Biochemist: The target is a polymer-forming cytoskeletal protein from Spirochaetota. The site is mostly strand, so a binder has to satisfy backbone hydrogen bonds while accommodating both greasy and charged side chains.

The target sequence is MKEEKMSITNLEQDVLFKGKLKFKDTILSVKGKIEGVVESQNGKVIVENEGSIEGMMKSEVFENHGLFKGDAEIYKDCTLFSGSKIDGKIKVKSIMVEKGAVLNGTCQMEK

The starting 64-residue minibinder is LRVFEFKDSDGSTIKAYLFDDDGNDATRLRLESADDDDDDDDVTFNVNIRWDDDGRLLAELTPL

Modelled complex:
């Protein structure tokens, strides 16, 4: 099942990563800051509270509790939790926005 | 659950599902493209979604 937990890669709060980070089908948890590209085929990206990604992101699942700025493509499930923000362009099939989240920019909805 | 439809300039439709707790203010908003015909074009729009201090949903969807 796609919801089965795999290994987790953690970028801790004091990390600033600049570059391109690629993975296949595991979980990336971001408590710090990523500037650049995050790309996965069937993986899950979690931006934690206080975490951020700026740039470009592709993943199957995106759970945002923090800040995303830039361009994102999410192939399956995209959720913005309370206190989170997306600012930029997102391409999704559907997106769930919980009370207290902010979505601002351009949304491209796939069928 | 309340469902709203928003149509872009090409006539493509986006459905907005507004979830609430028995008539209370919205707790979640889900957006997805409506697939009422065989059109497979993506729907692109400008979006600003937020909640005000009173907990009311403020959603602006503008077709491109």
């Amino acid at each position: 099942m796609k919801e089965e937990k795999m290994s987790i890669t953690n970028l801790e709060q004091d990390v600033l990563f600049k570059g391109k980070l690629k993975f296949k089908d595991t979980i990336l948890s971001v408590k710090g800051k990523i500037e650049g590209v995050v790309e996965s085929q069937n993986g899950k990206v979690i931006v934690e509270n206080e975490g951020s990604i700026e740039g470009m992101m592709k993943s199957e699942v995106f759970e945002n509790h923090g800040l995303f700025k830039g361009d994102a493509e999410i192939y399956k499930d995209c959720t913005l939790f309370s206190g989170s923000k997306i600012d930029g362009k997102i391409k999704v099939k559907s997106i769930m926005v919980e009370k207290g989240a902010v979505l601002n920019g351009t949304c491209q909805m796939e069928k | 659950l309340r469902v709203f439809e928003f149509k872009d300039s090409d006539g493509s439709t986006i459905k907005a599902y507004l979830f609430d707790d028995d008539g209370n203010d919205a707790t979640r908003l889900r957006l997805e493209s409506a697939d009422d015909d065989d059109d497979d074009d993506d729907v692109t729009f400008n979006v600003n979604i937020r909640w005000d201090d009173d907990g009311r949903l403020l959603a602006e969807l503008t077709p491109l």

Structural biologist: Every structure and outcome here is computed, so experiments might disagree. The binder's strand 3 pairs with target I95, V97 and K99, and its strand 4 with target L103, G105, C107 and M109.

Biochemist: True or false: the binder edits V43G/W51F would boost predicted affinity.

Structural biologist: False; it falls sharply, leaving no reliable pose. On strand 4, V43 pairs with target M109, and W51 rests against target V97, E98 and K99. Glycine may loosen the strand, while phenylalanine offers less surface.

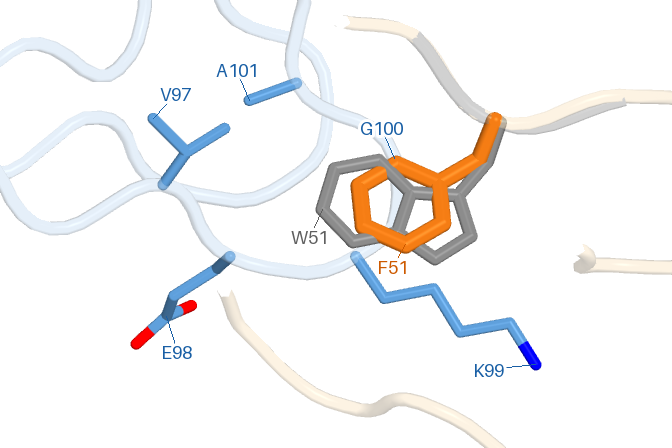
W51F beside target V97 to A101, with the old side chain gray, the new one orange and target residues blue. These views use one predicted model apiece and draw its polar contacts as dashes; some don't hold up in repeat predictions, and the text doesn't count them.

Biochemist: Would R28L/L29R/T44R leave predicted binding unaffected?

Structural biologist: No, it drops steeply, and the placement becomes uncertain. R28 lies against target M96 and E98, L29 pairs with target V97, and T44 touches target Q108. Arginine at 29 may bury a charge, though nothing isolates it.

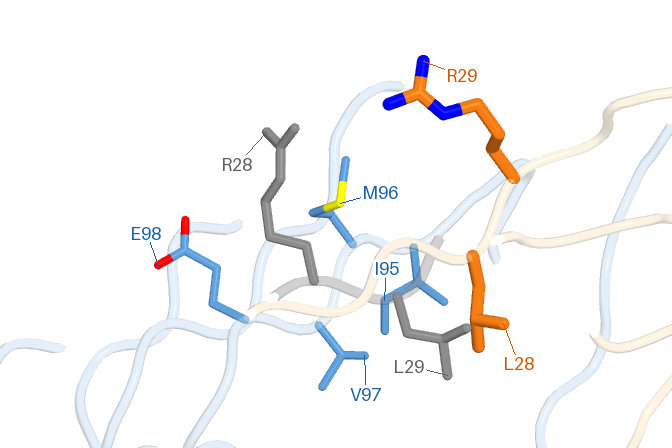
R28L/L29R laid onto the earlier pose, near target I95 to E98.

Biochemist: True or false: S33P/V47I makes a weaker binder in the model.

Structural biologist: False, it is predicted to be stronger, and becomes the working design. On strand 3, P33 settles against target M109 and K111, which serine only grazed. I47 keeps valine's contacts with target L103, G105 and T106. Either edit could improve the nonpolar fit.

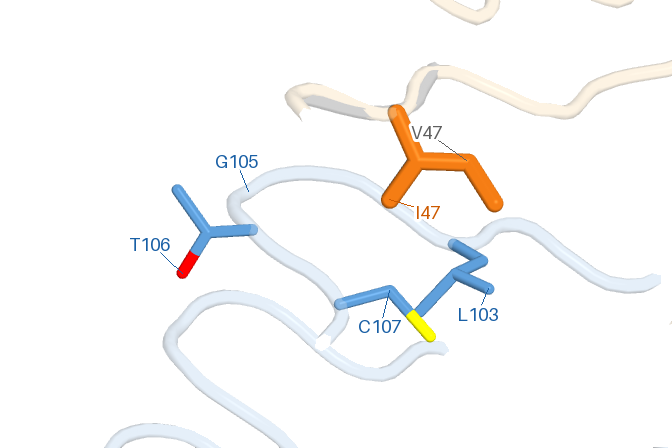
V47I beside target L103, G105, T106 and C107.

Biochemist: What's the verdict on R28S/I49R?

Structural biologist: Unfavorable: much weaker predicted binding, without a dependable pose. R28 touches target M96, while I49 on strand 4 meets target L103 through backbone and side chain. That greasy neighbor probably suits arginine poorly.

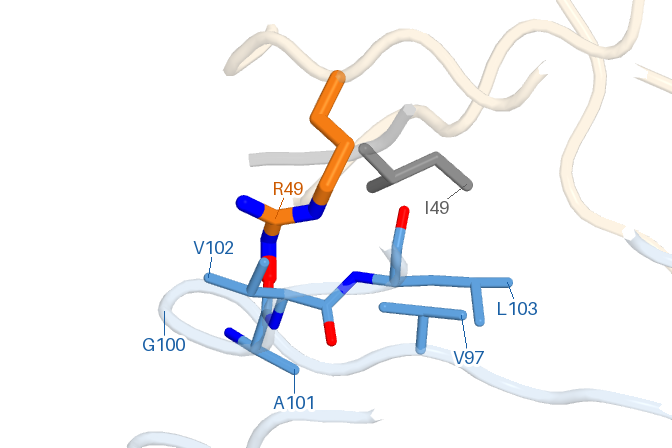
I49R near target V97 and L103.

Biochemist: Is L31F/I49R expected to bind more tightly than the working design?

Structural biologist: No, far more weakly, and it cannot be placed reliably. L31 on strand 3 nestles against target I95 and M109, where a ring may crowd. The recurring I49R could also account for the loss.

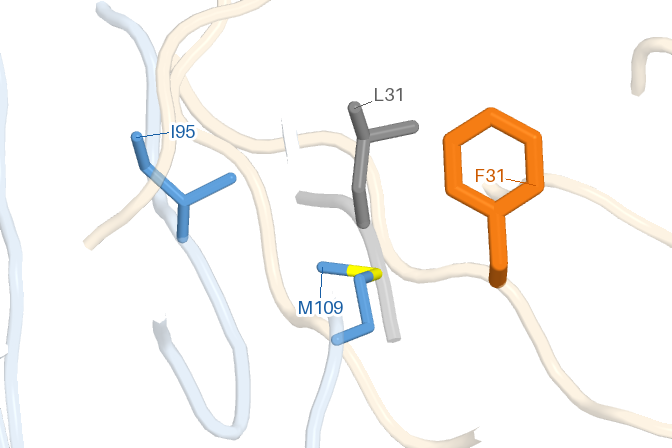
L31F laid onto the earlier pose, by target I95 and M109.

Biochemist: What consequence does V43P/N46T have?

Structural biologist: Predicted binding weakens. P43 keeps the backbone bond to target M109 and adds contact with M109 and K111, but binder F45 loses its packing against target C107 and M109. Position 46 only skims the target either way.

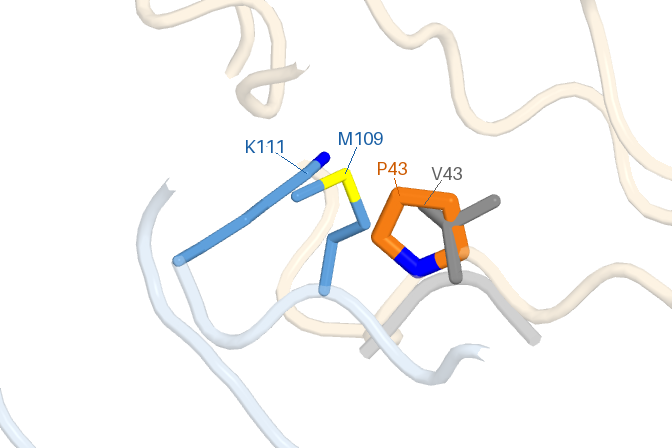
V43P beside target M109 and K111.

Biochemist: True or false: T27L/N46S/N48S would raise computed affinity.

Structural biologist: False; it goes down a long way. Strand 3 slips register: position 27 pairs with target V97 instead of K99, and binder L29 and L31 lose their backbone bonds. That slip may explain the drop, since S46 remains peripheral and S48 still hydrogen-bonds to target N104.

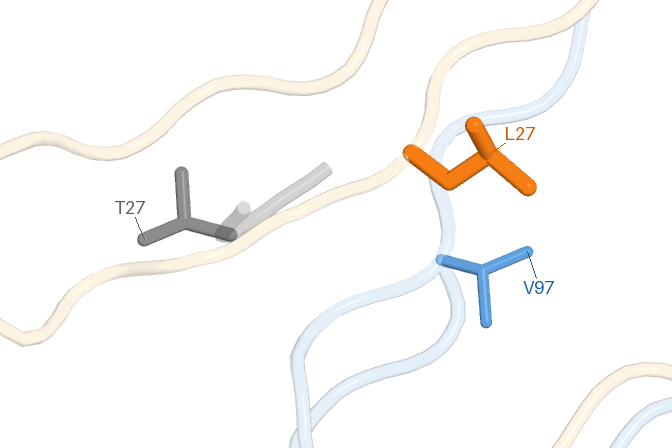
T27L by target V97, with the old binder laid onto the new pose.

Biochemist: Is it true that F45R/I47Y would make no difference?

Structural biologist: No, predicted binding plunges, and no trustworthy pose emerges. F45 covers target C107 and M109, and I47 meets target L103 and T106. Charge and a bulky polar ring probably suit this largely nonpolar stretch badly.

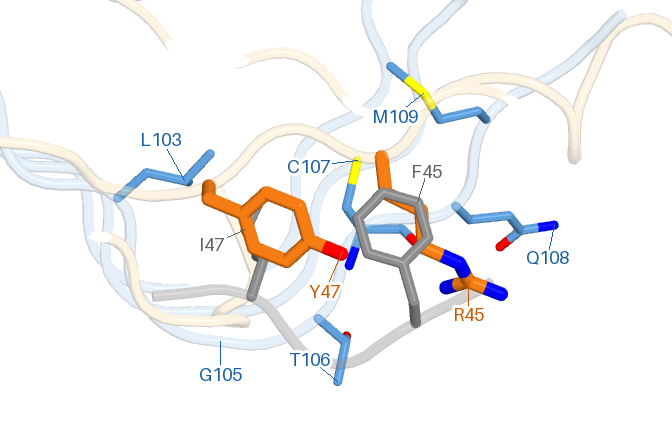
F45R/I47Y laid onto the earlier pose, along target L103 to M109.

Biochemist: True or false: D39N/V43P weakens the binder.

Structural biologist: False; predicted binding barely shifts, so the working design stands. P43 again touches target M109 and K111, while loop residues N39, D41 and D42 gain hydrogen bonds to K111. F45 keeps its packing, so proline seems tolerable in this company.

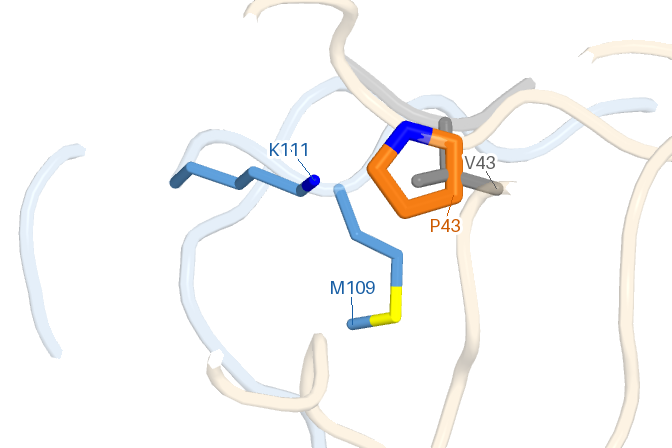
V43P with target M109 and K111.

Biochemist: What's the binding verdict on D42T/R50L?

Structural biologist: Unfavorable: it is predicted to be weaker. In the loop, T42 loses aspartate's hydrogen bond to target Q108 and its contact with M109. Position 50 hardly reaches the target before or after, so the loop edit is the likelier cause.

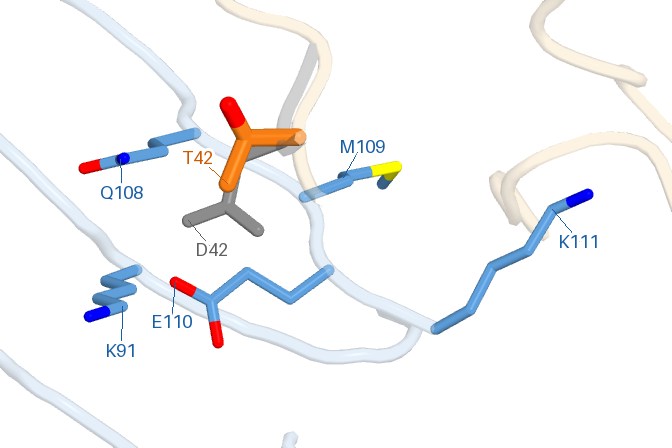
D42T near target Q108, M109 and E110.

Biochemist: Does E32L/I47V/W51Y bind more tightly?

Structural biologist: No; modelled binding is much weaker. L32 still touches target S94, and V47 keeps isoleucine's contacts and adds target C107. Y51 retains target E98 and K99 but loses V97, G100 and A101, suggesting that tryptophan's breadth matters.

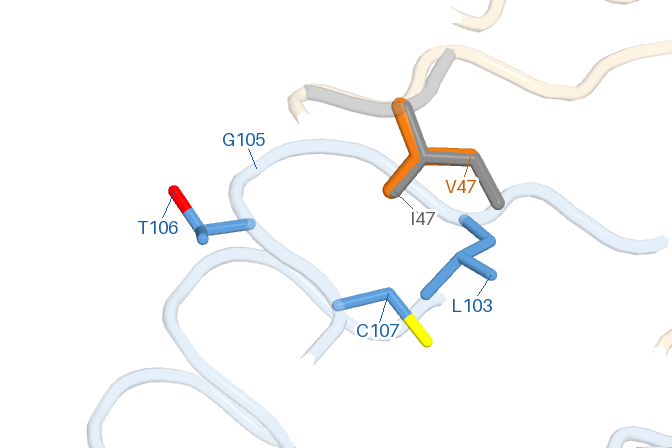
I47V beside target L103, G105, T106 and C107.

Biochemist: What does N24G/R28G/D39S do to binding?

Structural biologist: It strengthens in the prediction, making this the working design. The backbone of loop residue S39 hydrogen-bonds to target K111, which aspartate only brushed. Position 24 still has no lasting contact, and binder positions 28 and 30 give up packing against target M96. The contacts don't fully explain the gain.

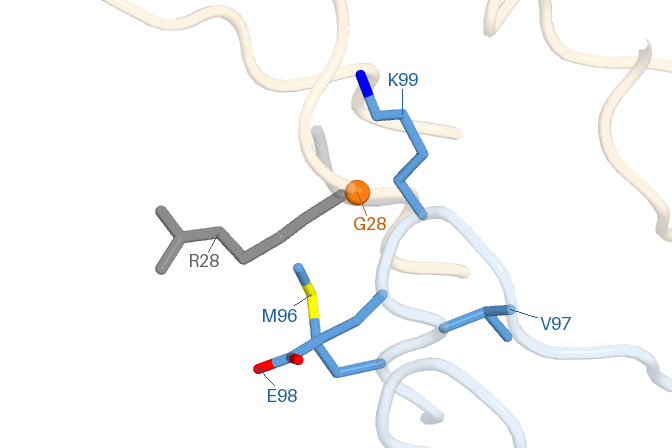
R28G opposite target M96 to K99.

Biochemist: True or false: R30M/P33N would boost affinity.

Structural biologist: False; predicted affinity stays level, and neither edit is kept. M30 reaches target M96, N33 hydrogen-bonds to the backbone of target M109, and binder D37 forms a salt bridge with target K111. Added contacts need not bring a net gain.

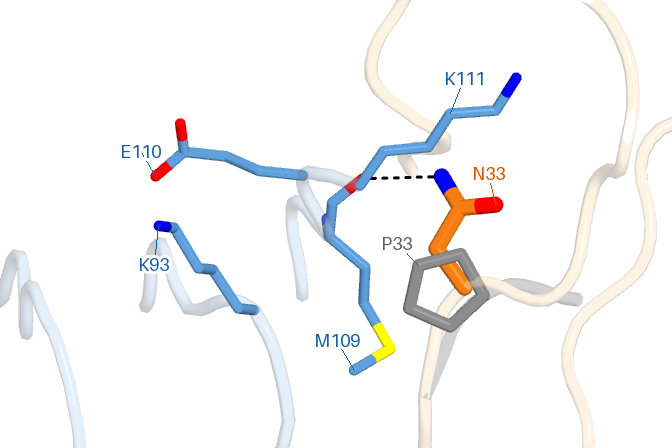
P33N near target M109, E110 and K111.

Biochemist: Would F19Y/I47F leave binding unaffected?

Structural biologist: No, it is predicted to fall heavily. On strand 2, Y19 still meets target M96. F47 spreads onto target I90, N104 and C107, while binder T44 loses target Q108. The ring may be too bulky, or the new hydroxyl at 19 unwelcome.

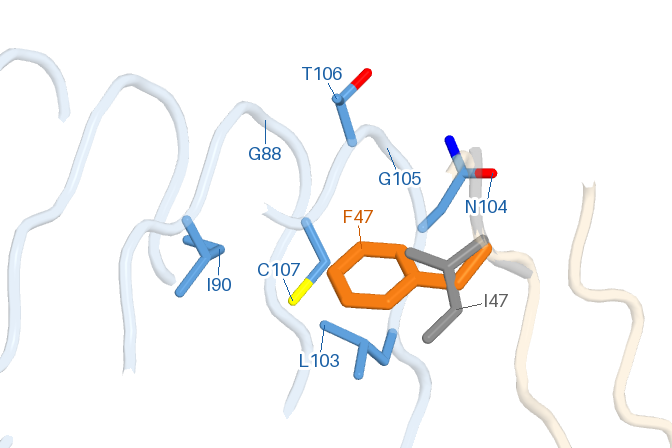
I47F among target I90 and L103 to C107.

Biochemist: True or false: E32K/D38A/I49T makes a weaker binder.

Structural biologist: True, as modelled. K32 keeps target S94, and A38 just brushes target K111. T49 adds hydrogen bonds but loses isoleucine's packing against target V97 and L103, probably a poor trade. Binder N48 and W51 also lose their hydrogen bonds to target N104 and E98, respectively.

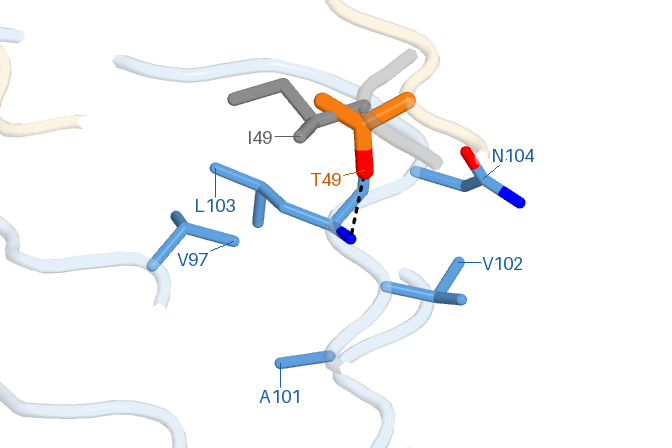
I49T near target V97, L103 and N104.

Biochemist: And the verdict on G28A/V43I?

Structural biologist: Indifferent: no real predicted change, so the working design stays. A28, like glycine, scarcely meets the target. I43 preserves the backbone bond to target M109 and reaches K111. Both look like conservative changes.

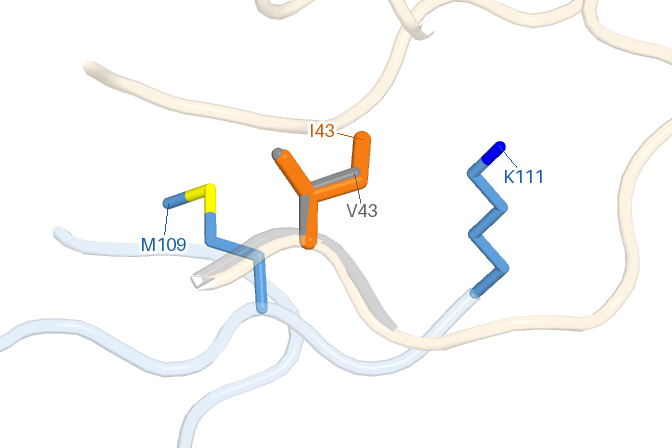
V43I beside target M109 and K111.

Biochemist: Would F45M/I49K bind more tightly than the working design?

Structural biologist: No; predicted binding is far weaker, with no convincing pose. Methionine replaces the ring against target C107 and M109, and lysine would bring charge toward target V97 and L103. The latter fits the pattern at 49, though F45M may contribute.

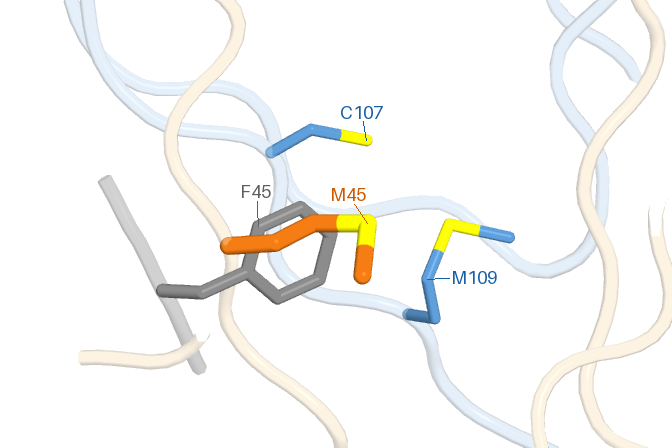
F45M beside target C107 and M109.

Biochemist: Which design is best overall?

Structural biologist: The one carrying S33P/V47I and N24G/R28G/D39S. It has a confidently modelled interface and is predicted to bind far better than the start.

Its sequence is LRVFEFKDSDGSTIKAYLFDDDGGDATGLRLEPADDDDSDDDVTFNINIRWDDDGRLLAELTPL

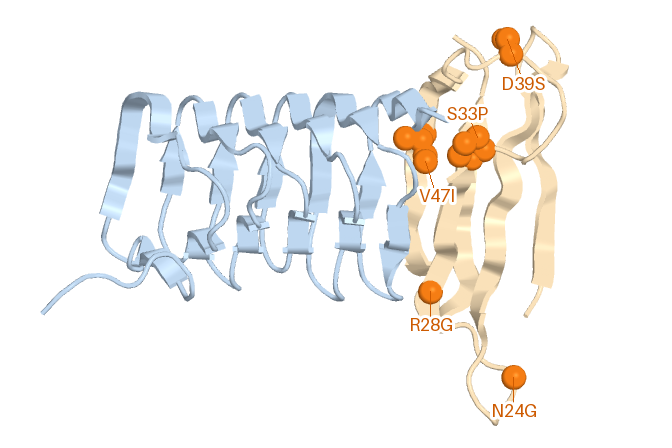
The final complex, with the target pale blue, the binder pale orange and side chains that differ from the start as orange spheres.

Biochemist: So what does this target want from a binder?

Structural biologist: The predictions favor two strands paired in register, through binder positions 27, 29 and 31, and 43, 45, 47 and 49. They favor nonpolar side chains along them: leucine at 29 and 31, phenylalanine at 45 against target C107 and M109, and isoleucine at 47 and 49 against target L103. Around these, they favor broad W51 near target E98 to G100, D42 bonding to target Q108, and a loop that reaches target K111.

Positions 28, 30, 33 and 43 allow some variation. Avoid charged or polar residues at 49, charge at 29 or 45, aromatic rings at 31 or 47, a smaller ring at 51 and glycine at 43. Since the edits always come in groups, these preferences for single positions remain inferences.